Side-chain choices for a nanobody against a Bdellovibrio Hpt domain

How does a binder grip a surface where greasy side chains lie among charged ones? Covering hydrocarbon is generally favorable, but taking water away from a charge is costly unless a polar partner replaces it. This is the problem posed by a largely helical, lysine-rich site on the target, an Hpt domain-containing protein from Bdellovibrio sp.

Target sequence, possibly one domain of the protein: MSEKIDIPLDARLKYVERRKQDLADCRTAISKLDFKCLERVGHQIKGNATTFGFDELSTIAIEMENQALKKDVEKLKTTLKKFETYLARLK

Starting nanobody: QVQLVESGGGLVQPRGSLRLSCAASGFTLSNYNGSWYRQAPGKEREMVSTISSNGGKINYSDSVKGRFTISRDNAKNTVYLHMNSLKPEDTAVYYCNAFNEYSLPWGQGTQVTVSS

The predicted pose of the binder on its target:
């Protein structure tokens, strides 16, 4: 059972801004074949996104972690596009 | 024209070997990471191996680790896949790709068939 707390707007905006940096870091990691970075970021977002009420982001993060374990660049690029699109929809 | 052309596929007996080549034309392959994927009938395309642009970082899928070796010769603008200890489950069309911050078109693929 998760605790869903009303998150102040500024905390929500800061969370989203940090995830945009994660997206940029993940794109760099792909070009460097740094799958450990992708695993770590996916694992961290999987753990914290639900707490902030971003359940779809948690699902995207699970996909990213699994694809990084398999070292599948093409699927990772598709998942990072899902990540980008999801972040662009948030207010 | 930017193009990747795979070659070297064919019919081989179990436990046999093949060398696949991926020749790039119209661009300098040394600026790109290389990859091999494969697709068996009725299955999704799956990652086989990756190699960094300078050859210093290499990865394999678990299913081919220890049997396949990826390499590159940047002077010849080519990426290779040496396949040893081939099994019937390695039967697939093999595709190469090149990527950095930009994705390039796939090659046409080369068929590898491992007979029973």
């Amino acid at each position: 059972m998760s605790e869903k707390i009303d998150i102040p707007l500024d905390a929500r905006l800061k969370y989203v801004e940090r995830r945009k940096q994660d997206l940029a870091d993940c794109r760099t990691a792909i070009s460097k074949l740094d799958f450990k970075c992708l695993e770590r970021v996916g694992h961290q977002i999987k753990g914290n996104a639900t707490t902030f009420g971003f359940d779809e982001l948690s699902t995207i993060a699970i996909e990213m972690e699994n694809q990084a374990l398999k070292k599948d660049v093409e699927k990772l690029k598709t998942t990072l596009k899902k990540f980008e699109t999801y972040l662009a929809r948030l207010k | 024209q930017v193009q990747l052309v795979e070659s070297g596929g064919g019919l081989v007996q179990p436990r046999g070997s093949l060398r696949l080549s991926c020749a790039a034309s119209g661009f300098t392959l040394s600026n790109y990471n290389g990859s091999w994927y494969r697709q068996a009938p009725g299955k999704e395309r799956e990652m086989v191996s990756t190699i960094s642009s300078n050859g210093g970082k290499i990865n394999y899928s678990d299913s081919v680790k220890g049997r396949f070796t990826i390499s590159r010769d940047n002077a010849k603008n080519t990426v290779y896949l040496h396949m040893n200890s081939l099994k019937p489950e390695d039967t697939a069309v093999y595709y190469c790709n090149a990527f950095n911050e930009y994705s390039l078109p796939w090659g046409q693929g080369t068929q590898v068939t491992v007979s029973s």

All structures and binding changes here are computed predictions, not measurements. Residues are numbered sequentially along each chain, not by an antibody scheme. Each trial makes one or two replacements in the template, the best design so far.

Is the nanobody with F99->Y in CDR3 predicted to bind at least as well as the starting template?

Result: No, it falls far short. F99 rests against the target's I30, L33, V73 and K77, whereas the tyrosine variant cannot be placed on the target reliably. The added hydroxyl may be hard to accommodate in this mostly nonpolar spot.

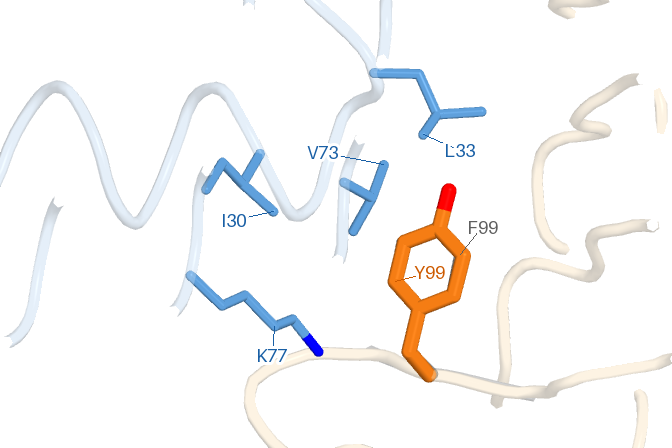
F99->Y, with the old side chain in gray, the new one in orange and target residues I30, L33, V73 and K77 in blue. These views use one predicted model apiece and draw its polar contacts as dashes; the text goes by what most predictions agree on, which may be fewer bonds.

Would the nanobody bind better or worse after L104->M in CDR3?

Result: Better, by prediction. Leucine has no steady contact, but methionine reaches the target's V73, E74 and K77, probably because its unbranched chain is longer and more flexible. The binder's R45 also gains a salt bridge to target E74 and a backbone hydrogen bond to K75. This variant becomes the template.

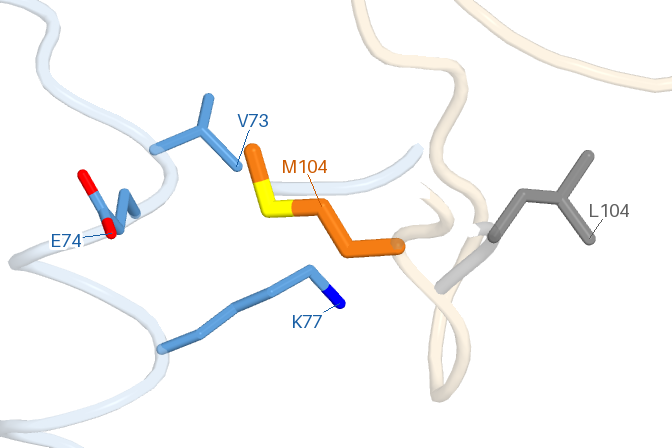
L104->M beside target residues V73, E74 and K77.

In what direction, if any, would T50->I and N59->F in CDR2 move binding?

Result: Upward, in the model. T50 only grazes the target's L33, F35 and K71, while isoleucine settles against them. F59 gives up asparagine's hydrogen bond to K71, keeps the packing on F35 and K71, and adds L33. A nonpolar cover seems to suit this patch, though neither replacement can be credited alone. Both join M104 in the template.

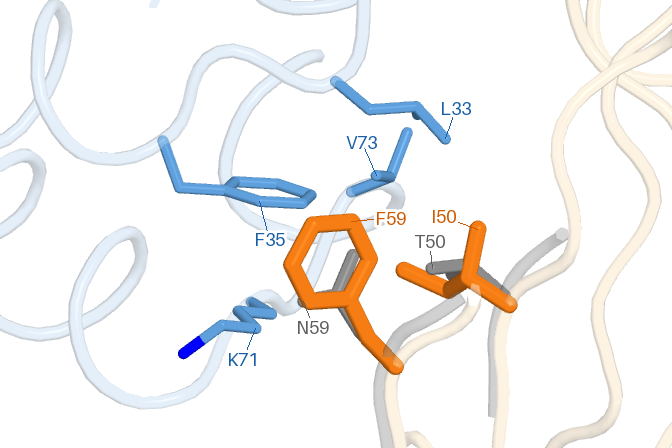
T50->I and N59->F with target residues L33, F35, K71 and V73.

Does N33->M in CDR1 clear the bar set by the new template?

Result: No, its predicted binding falls short. Methionine still lies against target L33 but cannot make asparagine's hydrogen bond to the backbone of target S31, a likely cost. The binder's E101 also loses contact with target R27. The template keeps N33.

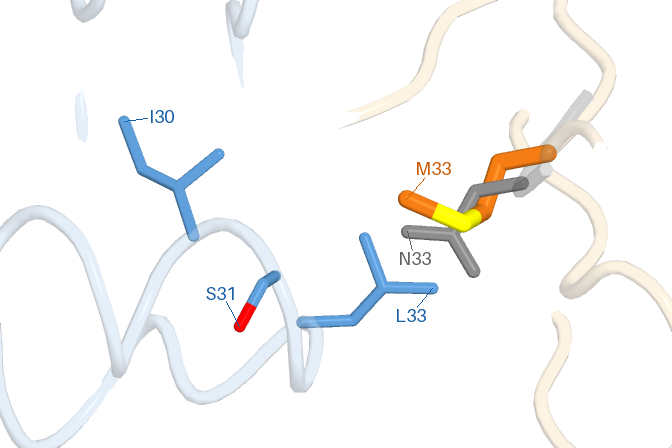
N33->M near target residues I30, S31 and L33.

Would binding be better or worse after N33->Q in CDR1 together with S52->K in CDR2?

Result: Worse, the model suggests. Glutamine carries the same amide one carbon farther out, loses the bond to target S31 and only brushes L33. K52 gains packing on target L33, but the binder's K57 loses it, and E101 leaves target R27. The two effects cannot be separated, and neither replacement is kept.

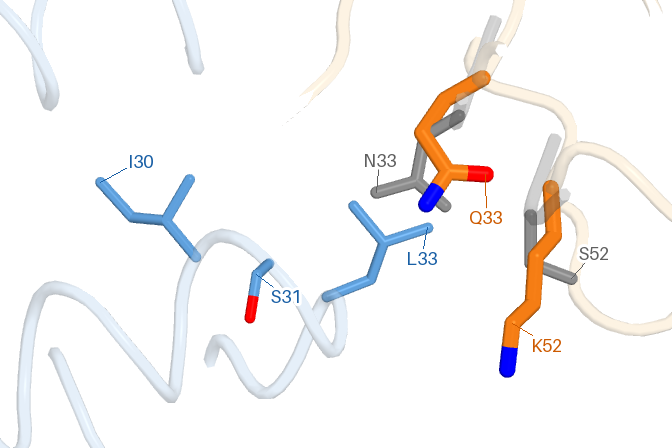
N33->Q and S52->K with target residues I30, S31 and L33.

Which way, if at all, would N33->Y move binding?

Result: Sharply downward, as computed. Tyrosine keeps both the hydrogen bond to the target's S31 backbone and the contact with L33, yet the binder's I50 comes away from L33, F35 and K71. The bulky ring may prevent the neighboring surface from seating. The template is unchanged.

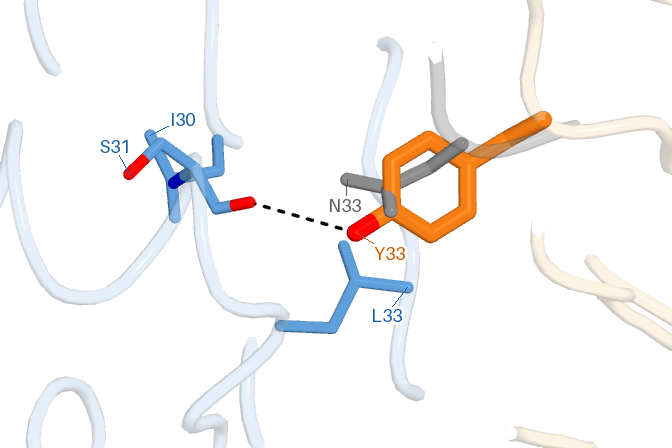
N33->Y beside target residues I30, S31 and L33.

Is a variant with E101->G in CDR3 at least as good as the template?

Result: No, it is expected to bind less well. E101 leans on target R27 and bonds through its backbone to K77, while glycine merely skims S31 and K77. The binder's R45 and N100 also lose their polar links to the target, and new hydrogen bonds from N97 and S103 apparently do not compensate. E101 stays.

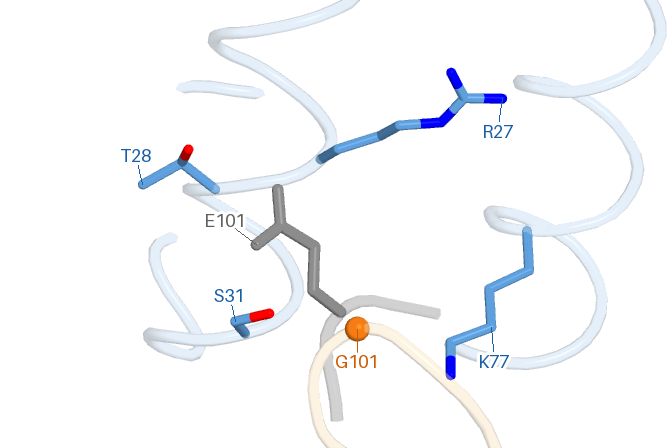
E101->G with target residues R27, T28, S31 and K77.

Would the nanobody bind better or worse with F59->S in CDR2 and N100->E in CDR3?

Result: Much worse, by prediction. Serine gives up the ring's packing on target L33 and F35 and scarcely reaches K71. E100 retains the backbone bond to target K77, but the binder's R45 loses E74 and K75, and its E101 loses R27. Uncovering the nonpolar patch is a plausible cause, although the added charge may contribute. Both are discarded.

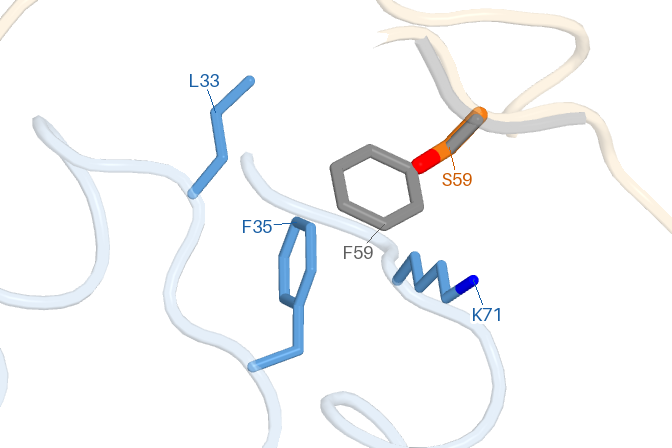
F59->S near target residues L33, F35 and K71.

In what direction, if any, would N33->F move binding?

Result: Far downward, in the model. Phenylalanine touches target L33 but offers no hydrogen bond to S31. As with tyrosine, the binder's I50 loses its hold on L33, F35 and K71, again suggesting that a ring crowds this position. The template stands.

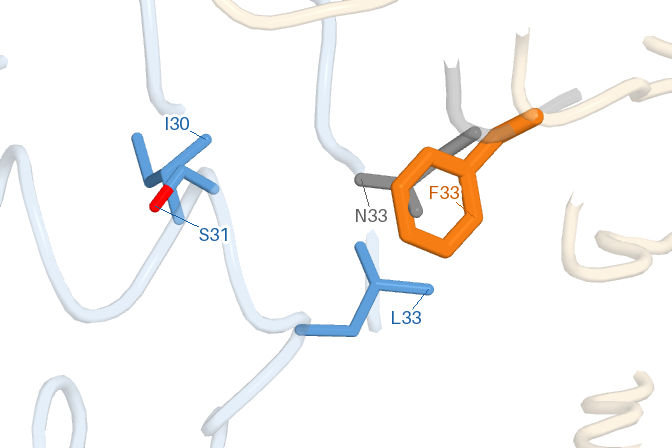
N33->F with target residues I30, S31 and L33.

Does the reversal M104->L in CDR3 hold its own against the template?

Result: No, modelled binding weakens. The packing on target V73, E74 and K77 disappears, as do the links from binder R45 to E74 and K75, mirroring the earlier gain. The binder's I50 also slips off F35, while its S103 gains a hydrogen bond to K77. Methionine is retained.

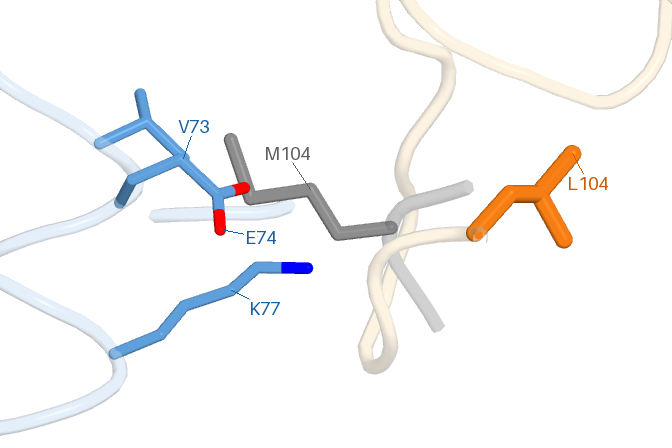
M104->L beside target residues V73, E74 and K77.

Would binding be better or worse after I51->L and F59->L in CDR2?

Result: Worse, as computed. L59 still meets target F35 and K71 but misses L33, and position 51 loses its faint touch on L33. Nearby contacts shift, with binder I50 leaving target K71. Leucine may be too small to span the patch, though the pairing leaves this uncertain. Neither is carried forward.

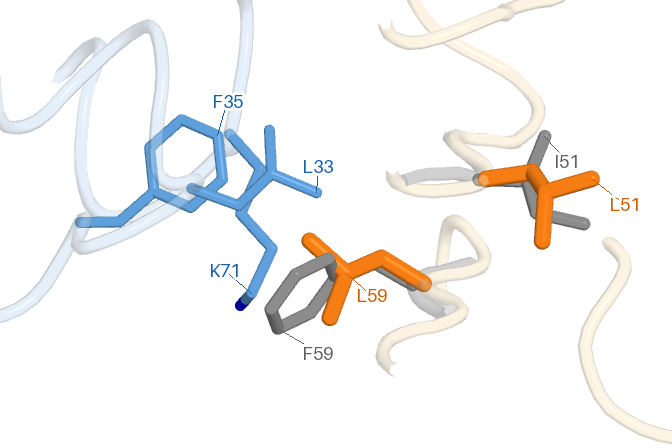
I51->L and F59->L with target residues L33, F35 and K71.

Which way, if at all, would S52->W in CDR2 move binding?

Result: Downward, the model predicts. Tryptophan presses against target L33, which serine hardly reaches, and no other contact changes. The contacts do not explain this loss. S52 remains.

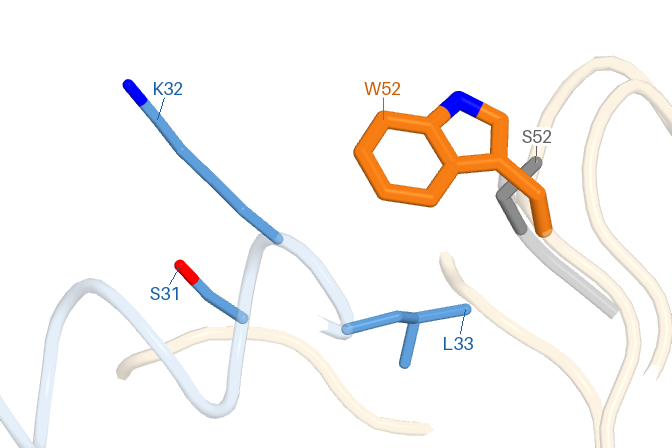
S52->W near target residues S31, K32 and L33.

Does a variant with N33->D in CDR1 and F59->Y in CDR2 clear the template's bar?

Result: No, it is predicted to fall short. Y59 preserves the ring's contacts and adds a hydrogen bond to the backbone of target L33. D33, however, loses the bond to target S31, perhaps because aspartate lacks asparagine's donor group. The binder's F99 also parts from K77, and its E101 from R27. Neither is adopted, and tyrosine's own effect remains unknown.

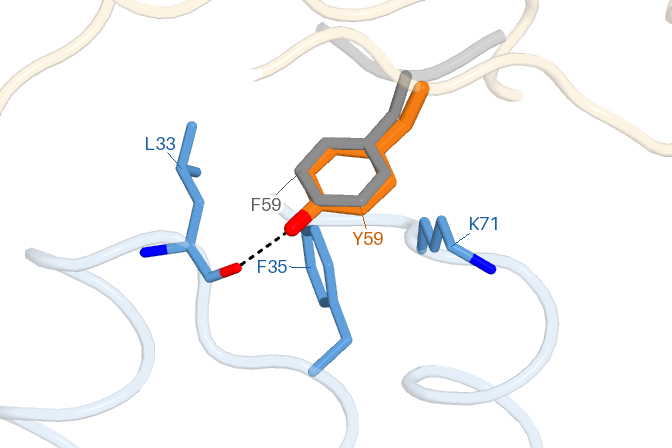
F59->Y beside target residues L33, F35 and K71.

Would the nanobody bind better or worse after E101->D in CDR3?

Result: Worse, by prediction. The shorter acid hydrogen-bonds to target S31 but gives up R27 and the backbone bond to K77. The binder's R45 loses its target partners, and M104 loses V73. Since the charge is unchanged, reach appears to matter. The template keeps glutamate.

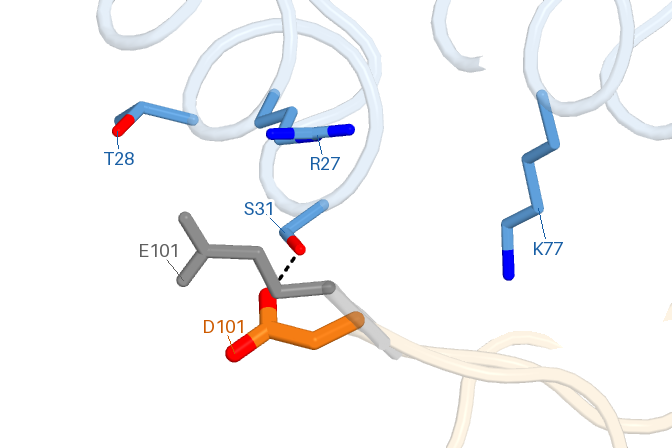
E101->D with target residues R27, T28, S31 and K77.

In what direction, if any, would Y102->I in CDR3 move binding?

Result: No direction; predicted binding stays about the same. Tyrosine only brushes target R27 and K77, and isoleucine only K77, so there seems little to gain or lose. The template retains Y102.

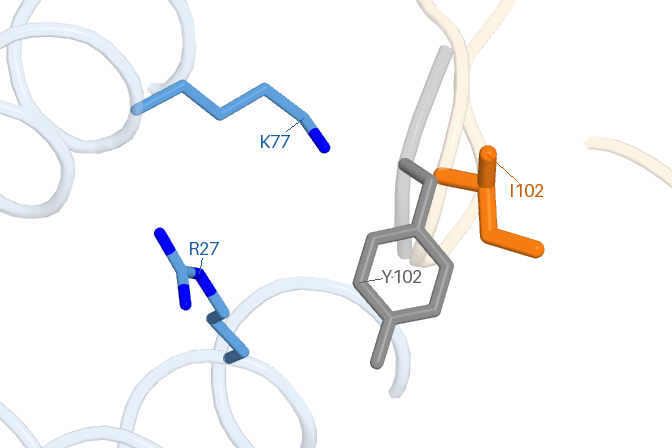
Y102->I near target residues R27 and K77.

Is the N33->G variant at least as good as the template?

Result: No, it falls far short in the model. Glycine removes the side chain that bonds to target S31 and rests on L33, and no dependable bound arrangement emerges. Extra flexibility in CDR1 may add to the loss. N33 stays.

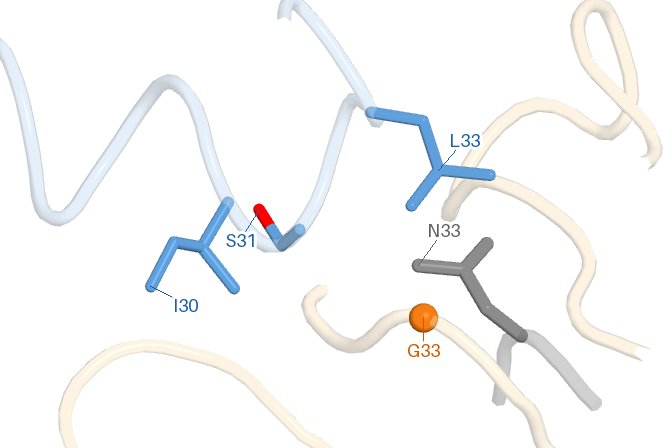
N33->G with target residues I30, S31 and L33.

Would binding be better or worse after F59->N in CDR2 and E101->D in CDR3?

Result: Much worse, as computed. N59 keeps target K71 but lets go of L33 and F35, while D101 trades R27 for hydrogen bonds to S31. The binder's I50 loses F35, and R45 again disengages. The drop exceeds that of E101->D alone, suggesting that the ring at 59 matters in its own right. Neither is kept.

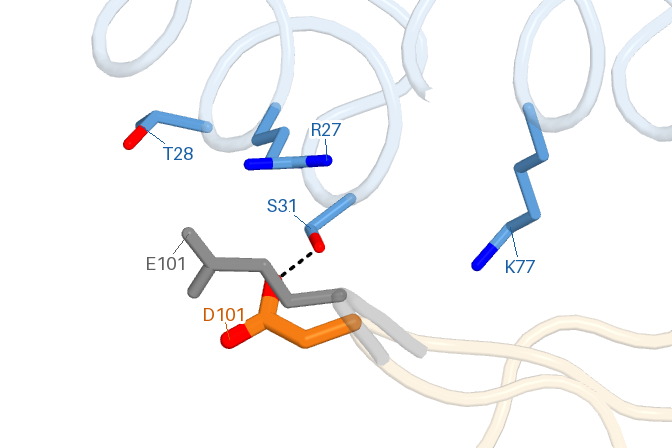
E101->D beside target residues R27, T28, S31 and K77.

The best design overall carries T50->I, N59->F and L104->M. It is predicted to bind far better than the starting nanobody, with moderate confidence in its modelled interface.

Final sequence: QVQLVESGGGLVQPRGSLRLSCAASGFTLSNYNGSWYRQAPGKEREMVSIISSNGGKIFYSDSVKGRFTISRDNAKNTVYLHMNSLKPEDTAVYYCNAFNEYSMPWGQGTQVTVSS

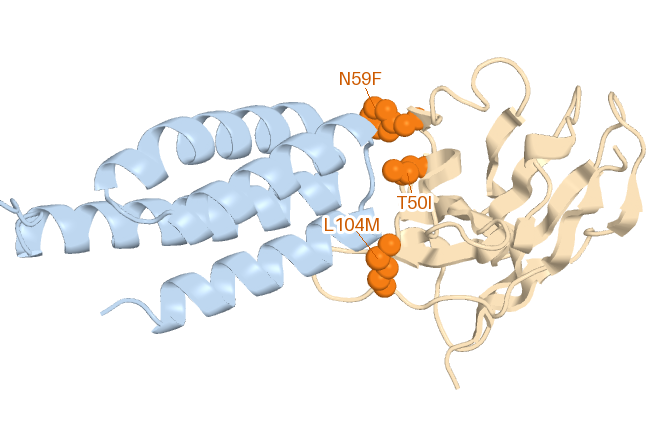
The whole final complex, with the target in pale blue, the binder in pale orange and the side chains that differ from the start as orange spheres.

What does this target want from a binder? The predictions favor nonpolar cover in two places. Binder I50 and an aromatic F59 lie over the target's L33, F35 and K71, while F99 and a long, flexible M104 meet around V73 and K77. Polar contacts complete the interface: the small amide of binder N33 bonds to the target's S31 backbone, the long acid E101 reaches R27, and framework residues Y37, E44 and R45 engage D72, K75 and E74.

The predictions disfavor replacing binder N33, especially with a ring or glycine, as well as tyrosine at 99, tryptophan at 52, a shorter residue at 101 and leucine at 104. Smaller side chains at 59 also fare poorly, though they appear only alongside other replacements. Position 102 tolerates isoleucine. Any new contact is best weighed against those it displaces elsewhere in the interface.